User: The target is a DUF29 domain-containing protein from Cyanobacteriota, and the binder is a 63-residue minibinder.

Target sequence: MEPQVKAKPPSLYEADYQLWLDQTIAQLKARNFSDLDLENLVEEIESLGRSEKQAIASYLMRLCEHLLKIKYWESEREMCLRGWKREVINFRLQIQEGLETSPSLKSFLQDSFAKQYKNGRKLFLNASDLNASLVPQEPEFTLEQALDEDWLPWQPE

Starting binder: SKEREEMRAYLRYFQASLAEIELQIERLAMLGSEAARSRRAKILQMAGIIRGAIAHLEEMLAQ

Modelled complex:
Amino acid sequence: MEPQVKAKPPSLYEADYQLWLDQTIAQLKARNFSDLDLENLVEEIESLGRSEKQAIASYLMRLCEHLLKIKYWESEREMCLRGWKREVINFRLQIQEGLETSPSLKSFLQDSFAKQYKNGRKLFLNASDLNASLVPQEPEFTLEQALDEDWLPWQPE
Amino acid sequence: SKEREEMRAYLRYFQASLAEIELQIERLAMLGSEAARSRRAKILQMAGIIRGAIAHLEEMLAQ
């Protein structure tokens, strides 16, 4: 038999997060600091940072998806362009808010831009059922263009 | 001691984290979206907890 790896007993933080939070707040209100869970407080802070990165990355992915809809989904453009422009504005605003809140996320977005473009492209191709060869595998616009409120990858002629 | 050095490390981490969180709280207050208000409420609660942790560590280290 392979030796069993003993799992650490679940802390309250892992077993019941809301109860852990309620007890932590109660400890602070009662000034009972000796029982404060410093280790899981550090983990909670780090988890918030991961969640913030995940949210802004998702907005960038959805922004790229909609920029590709505007440029390449010709058959739906007459019916849907206004809606796609509204979503682009919304995603740009969400990213702007994240960057204003946490300016350090700018380098994170720069580092992840190619990945989020590729994920947005995958979403777009799945939604549109277009031939993948029609949509570049690498972005033909920069992060700065994607976030520029005055820029779109296609204009009516 | 090792224990006091560990407490100082936690204190530095929480002080830095609180400074960043307090800036985020202030910046989020200037935005009008529901997402900004929801995020702000969550991190206000965390800031209170971190302030308690800092106060505890400062008391222990002052002895």
């Amino acid at each position: 038999m392979e030796p069993q790896v003993k799992a650490k007993p679940p802390s309250l933080y892992e077993a019941d997060y809301q109860l852990w939070l309620d007890q932590t707040i109660a400890q602070l209100k009662a000034r009972n600091f000796s029982d404060l869970d410093l280790e899981n407080l550090v983990e909670e802070i780090e988890s918030l940072g991961r969640s913030e990165k995940q949210a802004i990355a998702s907005y960038l992915m959805r922004l790229c998806e909609h920029l590709l809809k505007i440029k390449y989904w010709e058959s739906e453009r007459e019916m849907c362009l206004r809606g796609w422009k509204r979503e682009v504005i919304n995603f740009r605003l969400q990213i702007q808010e994240g960057l204003e809140t946490s300016p350090s996320l700018k380098s994170f977005l720069q580092d992840s831009f190619a990945k989020q473009y590729k994920n947005g492209r995958k979403l777009f191709l799945n939604a549109s059922d277009l031939n993948a060869s029609l949509v570049p595998q690498e972005p033909e616009f920069t992060l700065e263009q994607a976030l520029d409120e005055d820029w779109l990858p296609w204009q009516p002629e | 001691s090792k224990e006091r050095e560990e407490m100082r490390a936690y204190l530095r981490y929480f002080q830095a984290s609180l400074a960043e969180i307090e800036l985020q709280i202030e910046r989020l207050a200037m935005l009008g979206s529901e997402a900004a208000r929801s995020r702000r409420a969550k991190i206000l609660q965390m800031a209170g907890i971190i302030r308690g942790a800092i106060a505890h560590l400062e008391e222990m280290l002052a002895q």

What is the site like?

Reply: It is mostly helical. The target offers a hydrophobic patch around L38, L41, V42 and I45, acidic residues including E44, E46 and E52, and a more polar stretch from Q94 to P103. The binder meets it with two helices and their connecting loop. All structures and effects on binding described here are computed rather than measured.

User: The starting binder is our working design until a mutant outscores it. What does Y10R in helix 1 do?

Reply: It scores far below the working design. Binder Y10 rests against target L38 and V42, and with arginine there the binder cannot be placed reliably. A charged, flexible side chain is probably a poor partner for those hydrophobic residues.

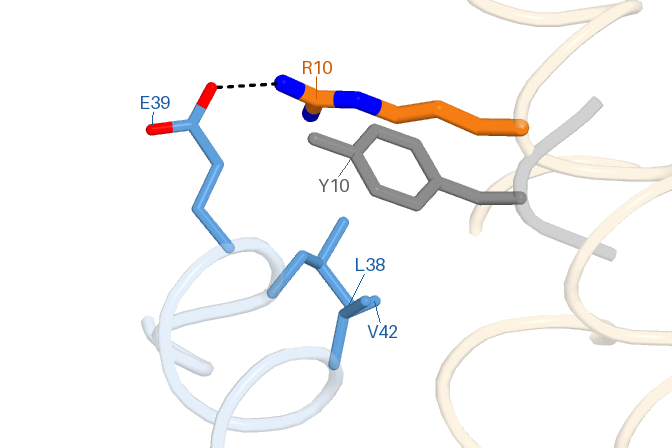
Y10R is shown with the old side chain in gray, the new one in orange, and target L38, E39 and V42 in blue. Here and below, any dashes link polar atoms that lie close in one sampled model; the text goes by what most predictions agree on, which may be fewer bonds.

User: And Y10L at the same position?

Reply: Predicted affinity is lower. The mutant's placement is uncertain, so leucine's contacts are unknown, but hydrophobicity alone seems insufficient to replace the ring against target L38 and V42. Y10 stays.

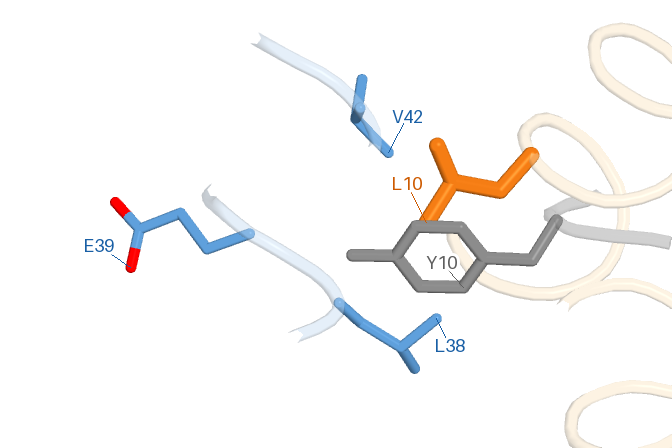
Y10L is shown with target L38, E39 and V42.

User: What about A35N, early in helix 2?

Reply: This substitution is expected to enhance affinity greatly. Alanine has no consistent contact with the target, whereas asparagine hydrogen-bonds to target E97. Its amide can donate to the carboxylate, which plausibly secures this end of the helix. A35N joins the working design.

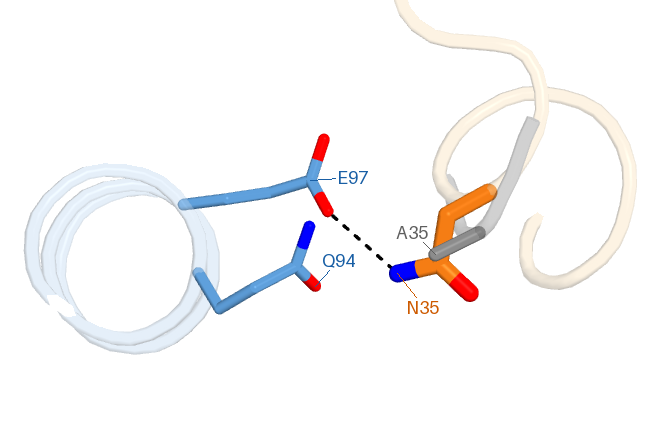
A35N is shown with target Q94 and E97.

User: How does S33V in the binder's loop fare?

Reply: Predicted affinity is much lower. The serine hydroxyl hydrogen-bonds to target E97, and the mutant has no dependable bound arrangement. Valine's side chain cannot make that bond, and its branching may also strain the loop.

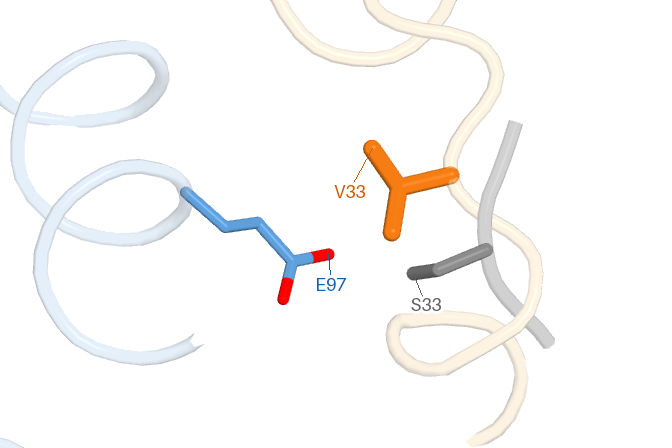
S33V is shown with target E97.

User: What happens with Y13I in helix 1?

Reply: The mutant scores far below the working design. Binder Y13 lies against target V42 and I45 while hydrogen-bonding to E46. With isoleucine, the modelled complex is unreliable. Tyrosine likely suits this border between nonpolar and acidic surface because it offers both a ring and a hydroxyl.

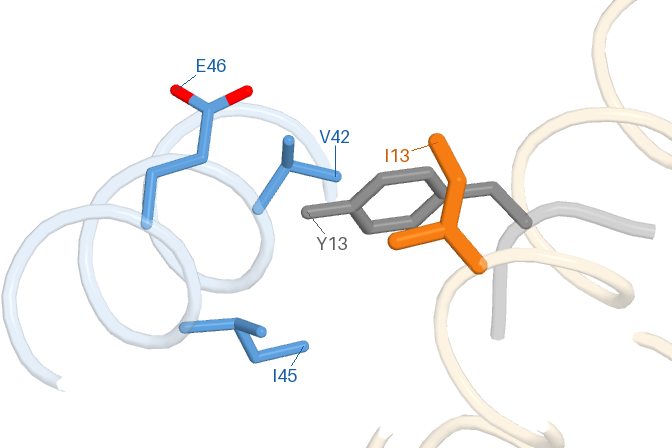
Y13I is shown with target V42, I45 and E46.

User: And A36L in helix 2?

Reply: It is expected to reduce affinity. Alanine only grazes target E97, while leucine presses against it, and binder L31 shifts from target E97 to E100. The added nonpolar bulk may crowd a carboxylate that binder S33 and N35 use for hydrogen bonds.

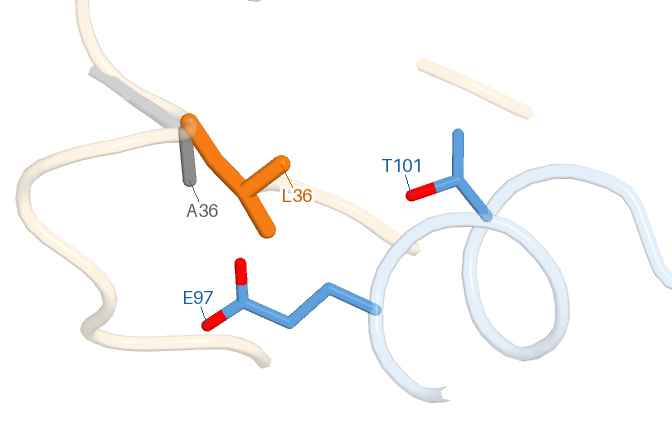
A36L is shown with target E97 and T101.

User: Further along helix 2, what does I43R do?

Reply: It scores above the working design. Binder I43 touches target L48 in the starting complex but has no stable contact in the working design. Arginine lies along L48 and forms a salt bridge with target E52, so its long nonpolar stem and charged tip appear to match this surface. Binder K42 also gains a hydrogen bond to target Y17 and a salt bridge with E44, and binder Q45 meets target L21. The working design is now A35N+I43R.

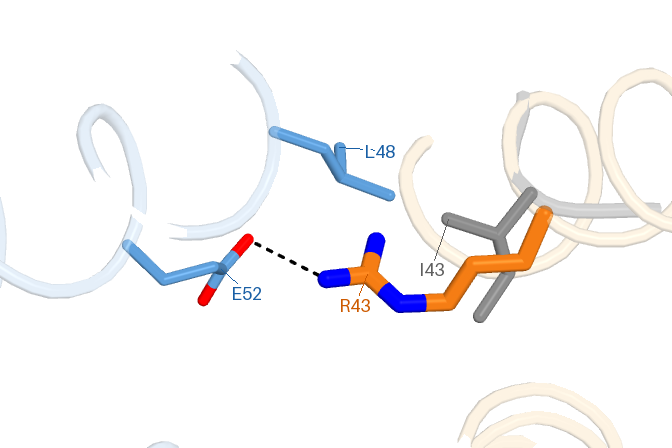
I43R is shown with target L48 and E52.

User: How about I50F, in the same helix?

Reply: A large reduction in affinity is expected. Binder I50 sits against target I45, and the mutant cannot be positioned with confidence. The larger, rigid ring may not fit the space that isoleucine occupies.

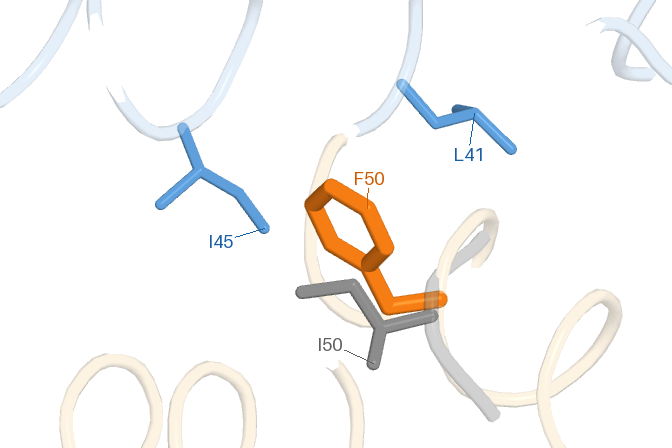
I50F is shown with target L41 and I45.

User: What is the effect of Q24H in helix 1?

Reply: Predicted affinity is lower. Glutamine touches target T101 and hydrogen-bonds to S102, while histidine keeps only the T101 contact. Its ring presumably cannot position a polar atom as the flexible glutamine does.

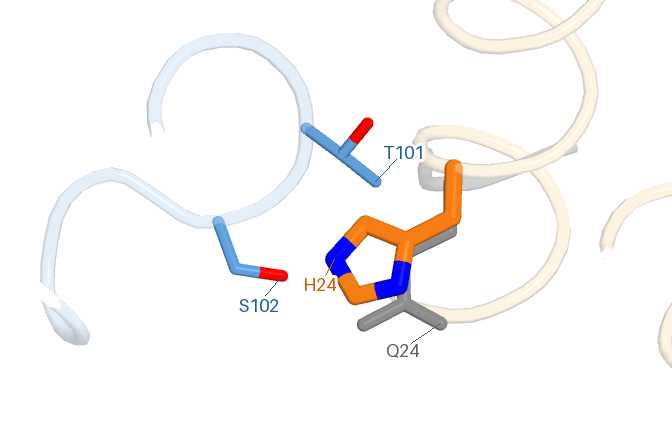
Q24H is shown with target T101 and S102.

User: Returning to binder position 43, what about R43F?

Reply: This mutant scores below the working design. Phenylalanine contacts target L48 and E52 but cannot form the salt bridge, and binder K42 loses its links to target Y17 and E44. Binder N35 gains a hydrogen bond to target Q94, and binder M46 reaches L48, but these apparently do not compensate. Bulk seems no substitute for charge here.

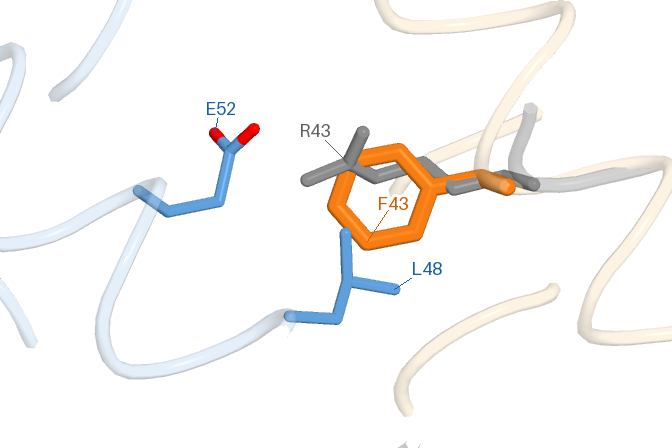
R43F is shown with target L48 and E52.

User: And H56A, toward the end of helix 2?

Reply: Predicted affinity is higher. Both histidine and alanine touch target F33, and in the mutant binder E59 settles against F33 too. The smaller side chain may let the helix sit more comfortably beside that ring, and alanine generally favors helices. The working design becomes A35N+I43R+H56A.

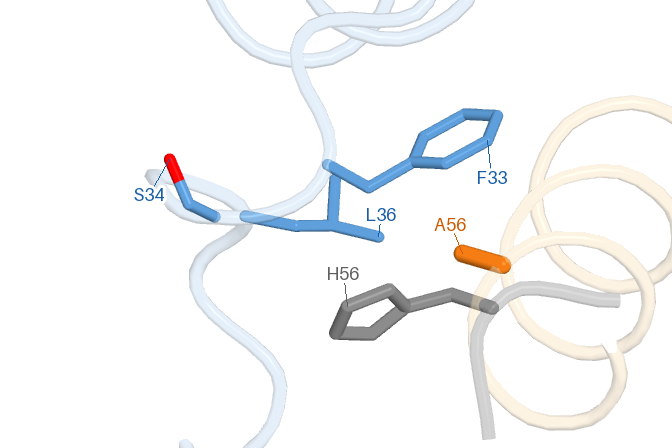
H56A is shown with target F33, S34 and L36.

User: How does Y10L fare in this background?

Reply: It again scores below the working design. Leucine keeps tyrosine's contact with target L38 but misses V42. Binder S17 leaves target I45, and binder L57 and M60 replace E59 against target F33, suggesting that the binder sits somewhat differently without the ring.

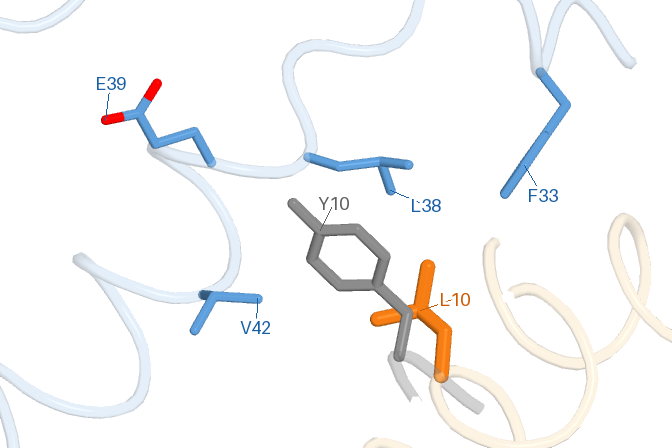
Y10L is shown with target F33, L38, E39 and V42.

User: What does R43A do?

Reply: It is expected to reduce affinity. Alanine gives up both the packing against target L48 and the salt bridge with E52, and binder R39 loses its hydrogen bond to target T101. Binder M46 picks up L48, apparently without making up the difference.

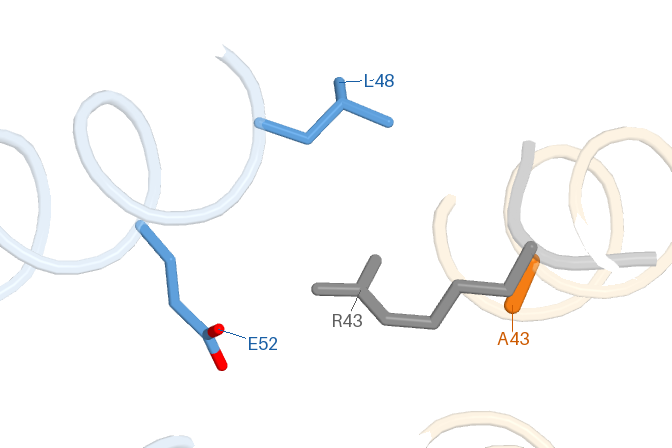
R43A is shown with target L48 and E52.

User: What about Y10H?

Reply: Predicted affinity is essentially unchanged, and the working design keeps Y10. Histidine touches target L38 but not V42, just as leucine does, so those contacts do not explain why it fares differently. Taken with the arginine and leucine mutants, this hints that the position prefers a flat aromatic ring.

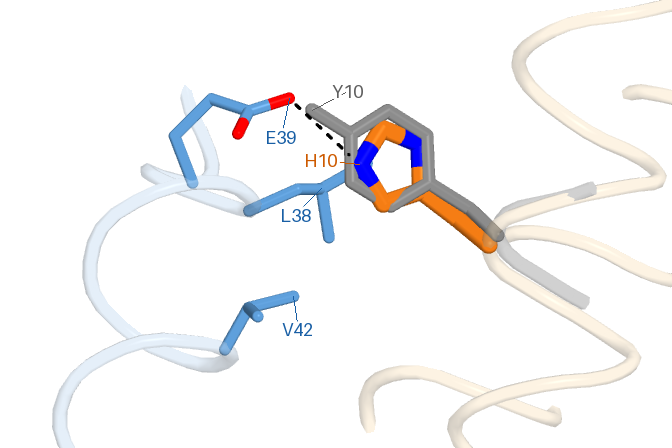
Y10H is shown with target L38, E39 and V42.

User: And M46D, in the middle of helix 2?

Reply: It scores far below the working design. Methionine lies across target E44 and I45, whereas aspartate touches L48 instead. Binder Y13 loses its packing with target V42 and I45 and its hydrogen bond to E46, now merely resting against E46. Binder A53 and L57 gain contacts with target L41 and L38, respectively. A short acidic side chain is probably repelled by E44 and covers I45 poorly, disturbing the surrounding interface.

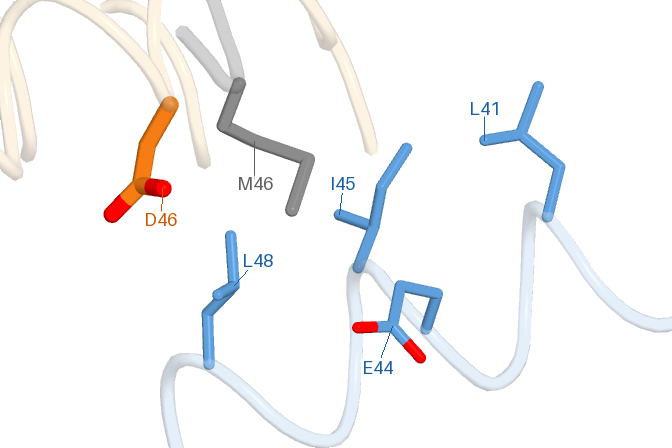
M46D is shown with target L41, E44, I45 and L48.

User: What happens with F14I in helix 1?

Reply: Predicted affinity is far lower. Binder F14 spans target L38, L41, V42 and I45, while isoleucine reaches only I45. Binder Y13 also loses I45, although binder L57 gains target L38. The broad ring appears to cover this hydrophobic patch in a way that a smaller, branched side chain cannot.

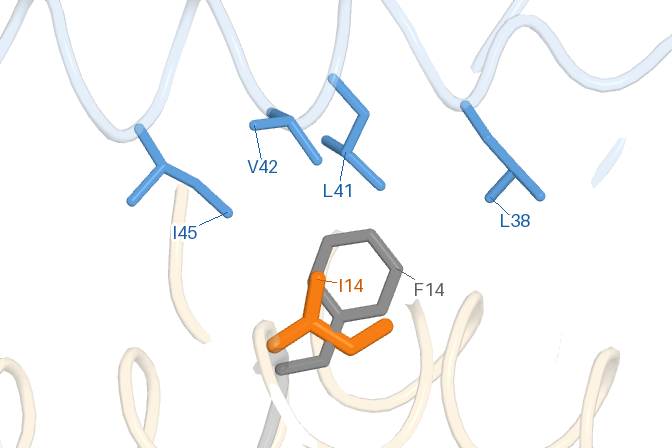
F14I is shown with target L38, L41, V42 and I45.

User: How does R43S compare?

Reply: The mutant scores below the working design. Serine holds neither target L48 nor E52, and binder R39 again loses its hydrogen bond to target T101. Arginine outscores isoleucine, phenylalanine, alanine and serine here, which suggests that reach and positive charge matter together.

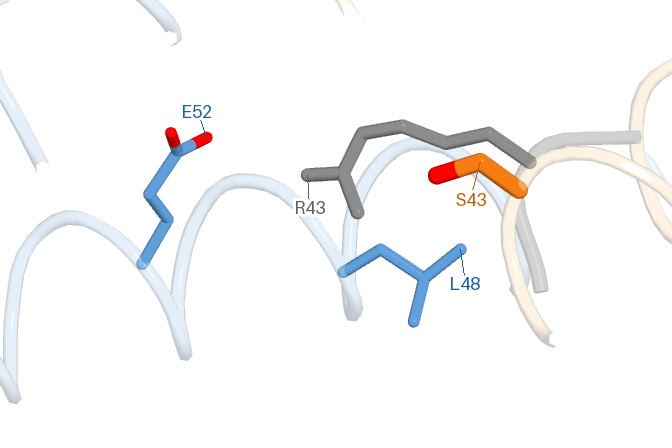
R43S is shown with target L48 and E52.

User: What about A16R in helix 1?

Reply: It scores about level with the working design and is not carried forward. Neither alanine nor arginine engages the target consistently, so the added charge presumably has no partner.

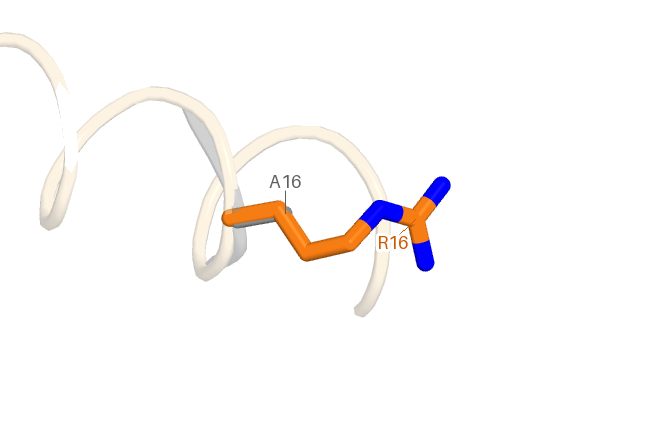
A16R is shown with no target residue close enough to be drawn.

User: And K42G in helix 2?

Reply: Little change in affinity is expected, so K42 stays. Lysine hydrogen-bonds to target Y17 and forms a salt bridge with E44, and glycine keeps neither. The contacts do not account for this outcome, a reminder that a modelled salt bridge need not contribute much.

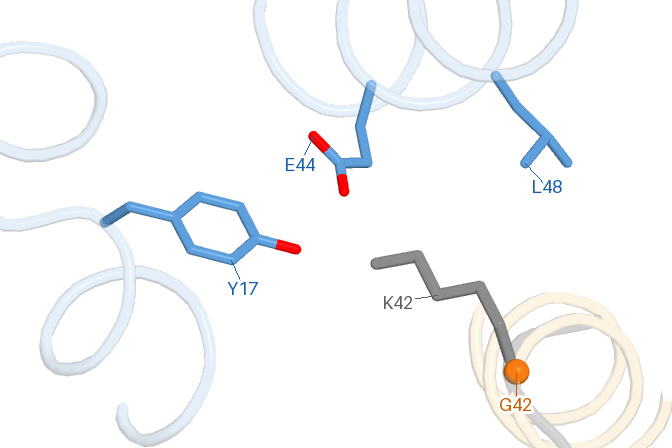
K42G is shown with target Y17, E44 and L48.

User: Which design is best overall?

Reply: A35N+I43R+H56A, which scores far above the starting binder and has a confidently predicted interface.

Its sequence is: SKEREEMRAYLRYFQASLAEIELQIERLAMLGSENARSRRAKRLQMAGIIRGAIAALEEMLAQ

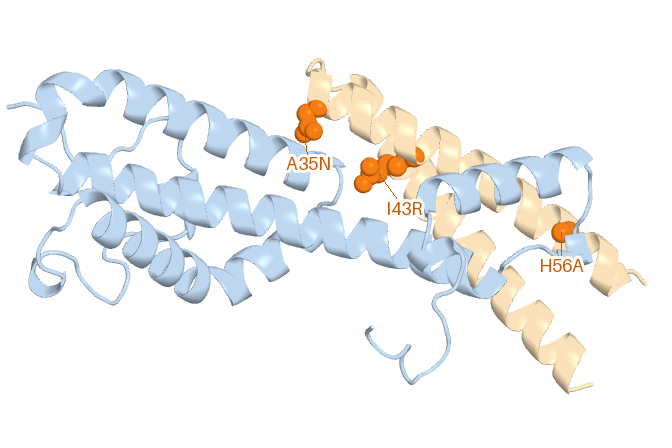
The whole complex is shown with the target in pale blue, the binder in pale orange and the side chains of A35N+I43R+H56A as orange spheres.

User: What does this target want from a binder?

Reply: On the hydrophobic patch around target L38, L41, V42 and I45, the predictions favor aromatic rings from helix 1: F14, Y13, and tyrosine or histidine at position 10. From helix 2 they favor nonpolar M46 and I50 against target I45, and a small alanine at position 56 beside target F33.

Across the polar surface, they favor hydrogen-bond donors at binder S33 and N35 for target E97, glutamine at binder position 24 for target S102, and a long, positive arginine at binder position 43 for target L48 and E52. Binder positions 16 and 42 appear tolerant, judging from a single substitution each.

The predictions argue against trading the helix 1 rings for aliphatic or charged side chains, placing an acid at binder position 46, adding bulk at positions 36 or 50, and removing the polar groups that meet target E97 and E52.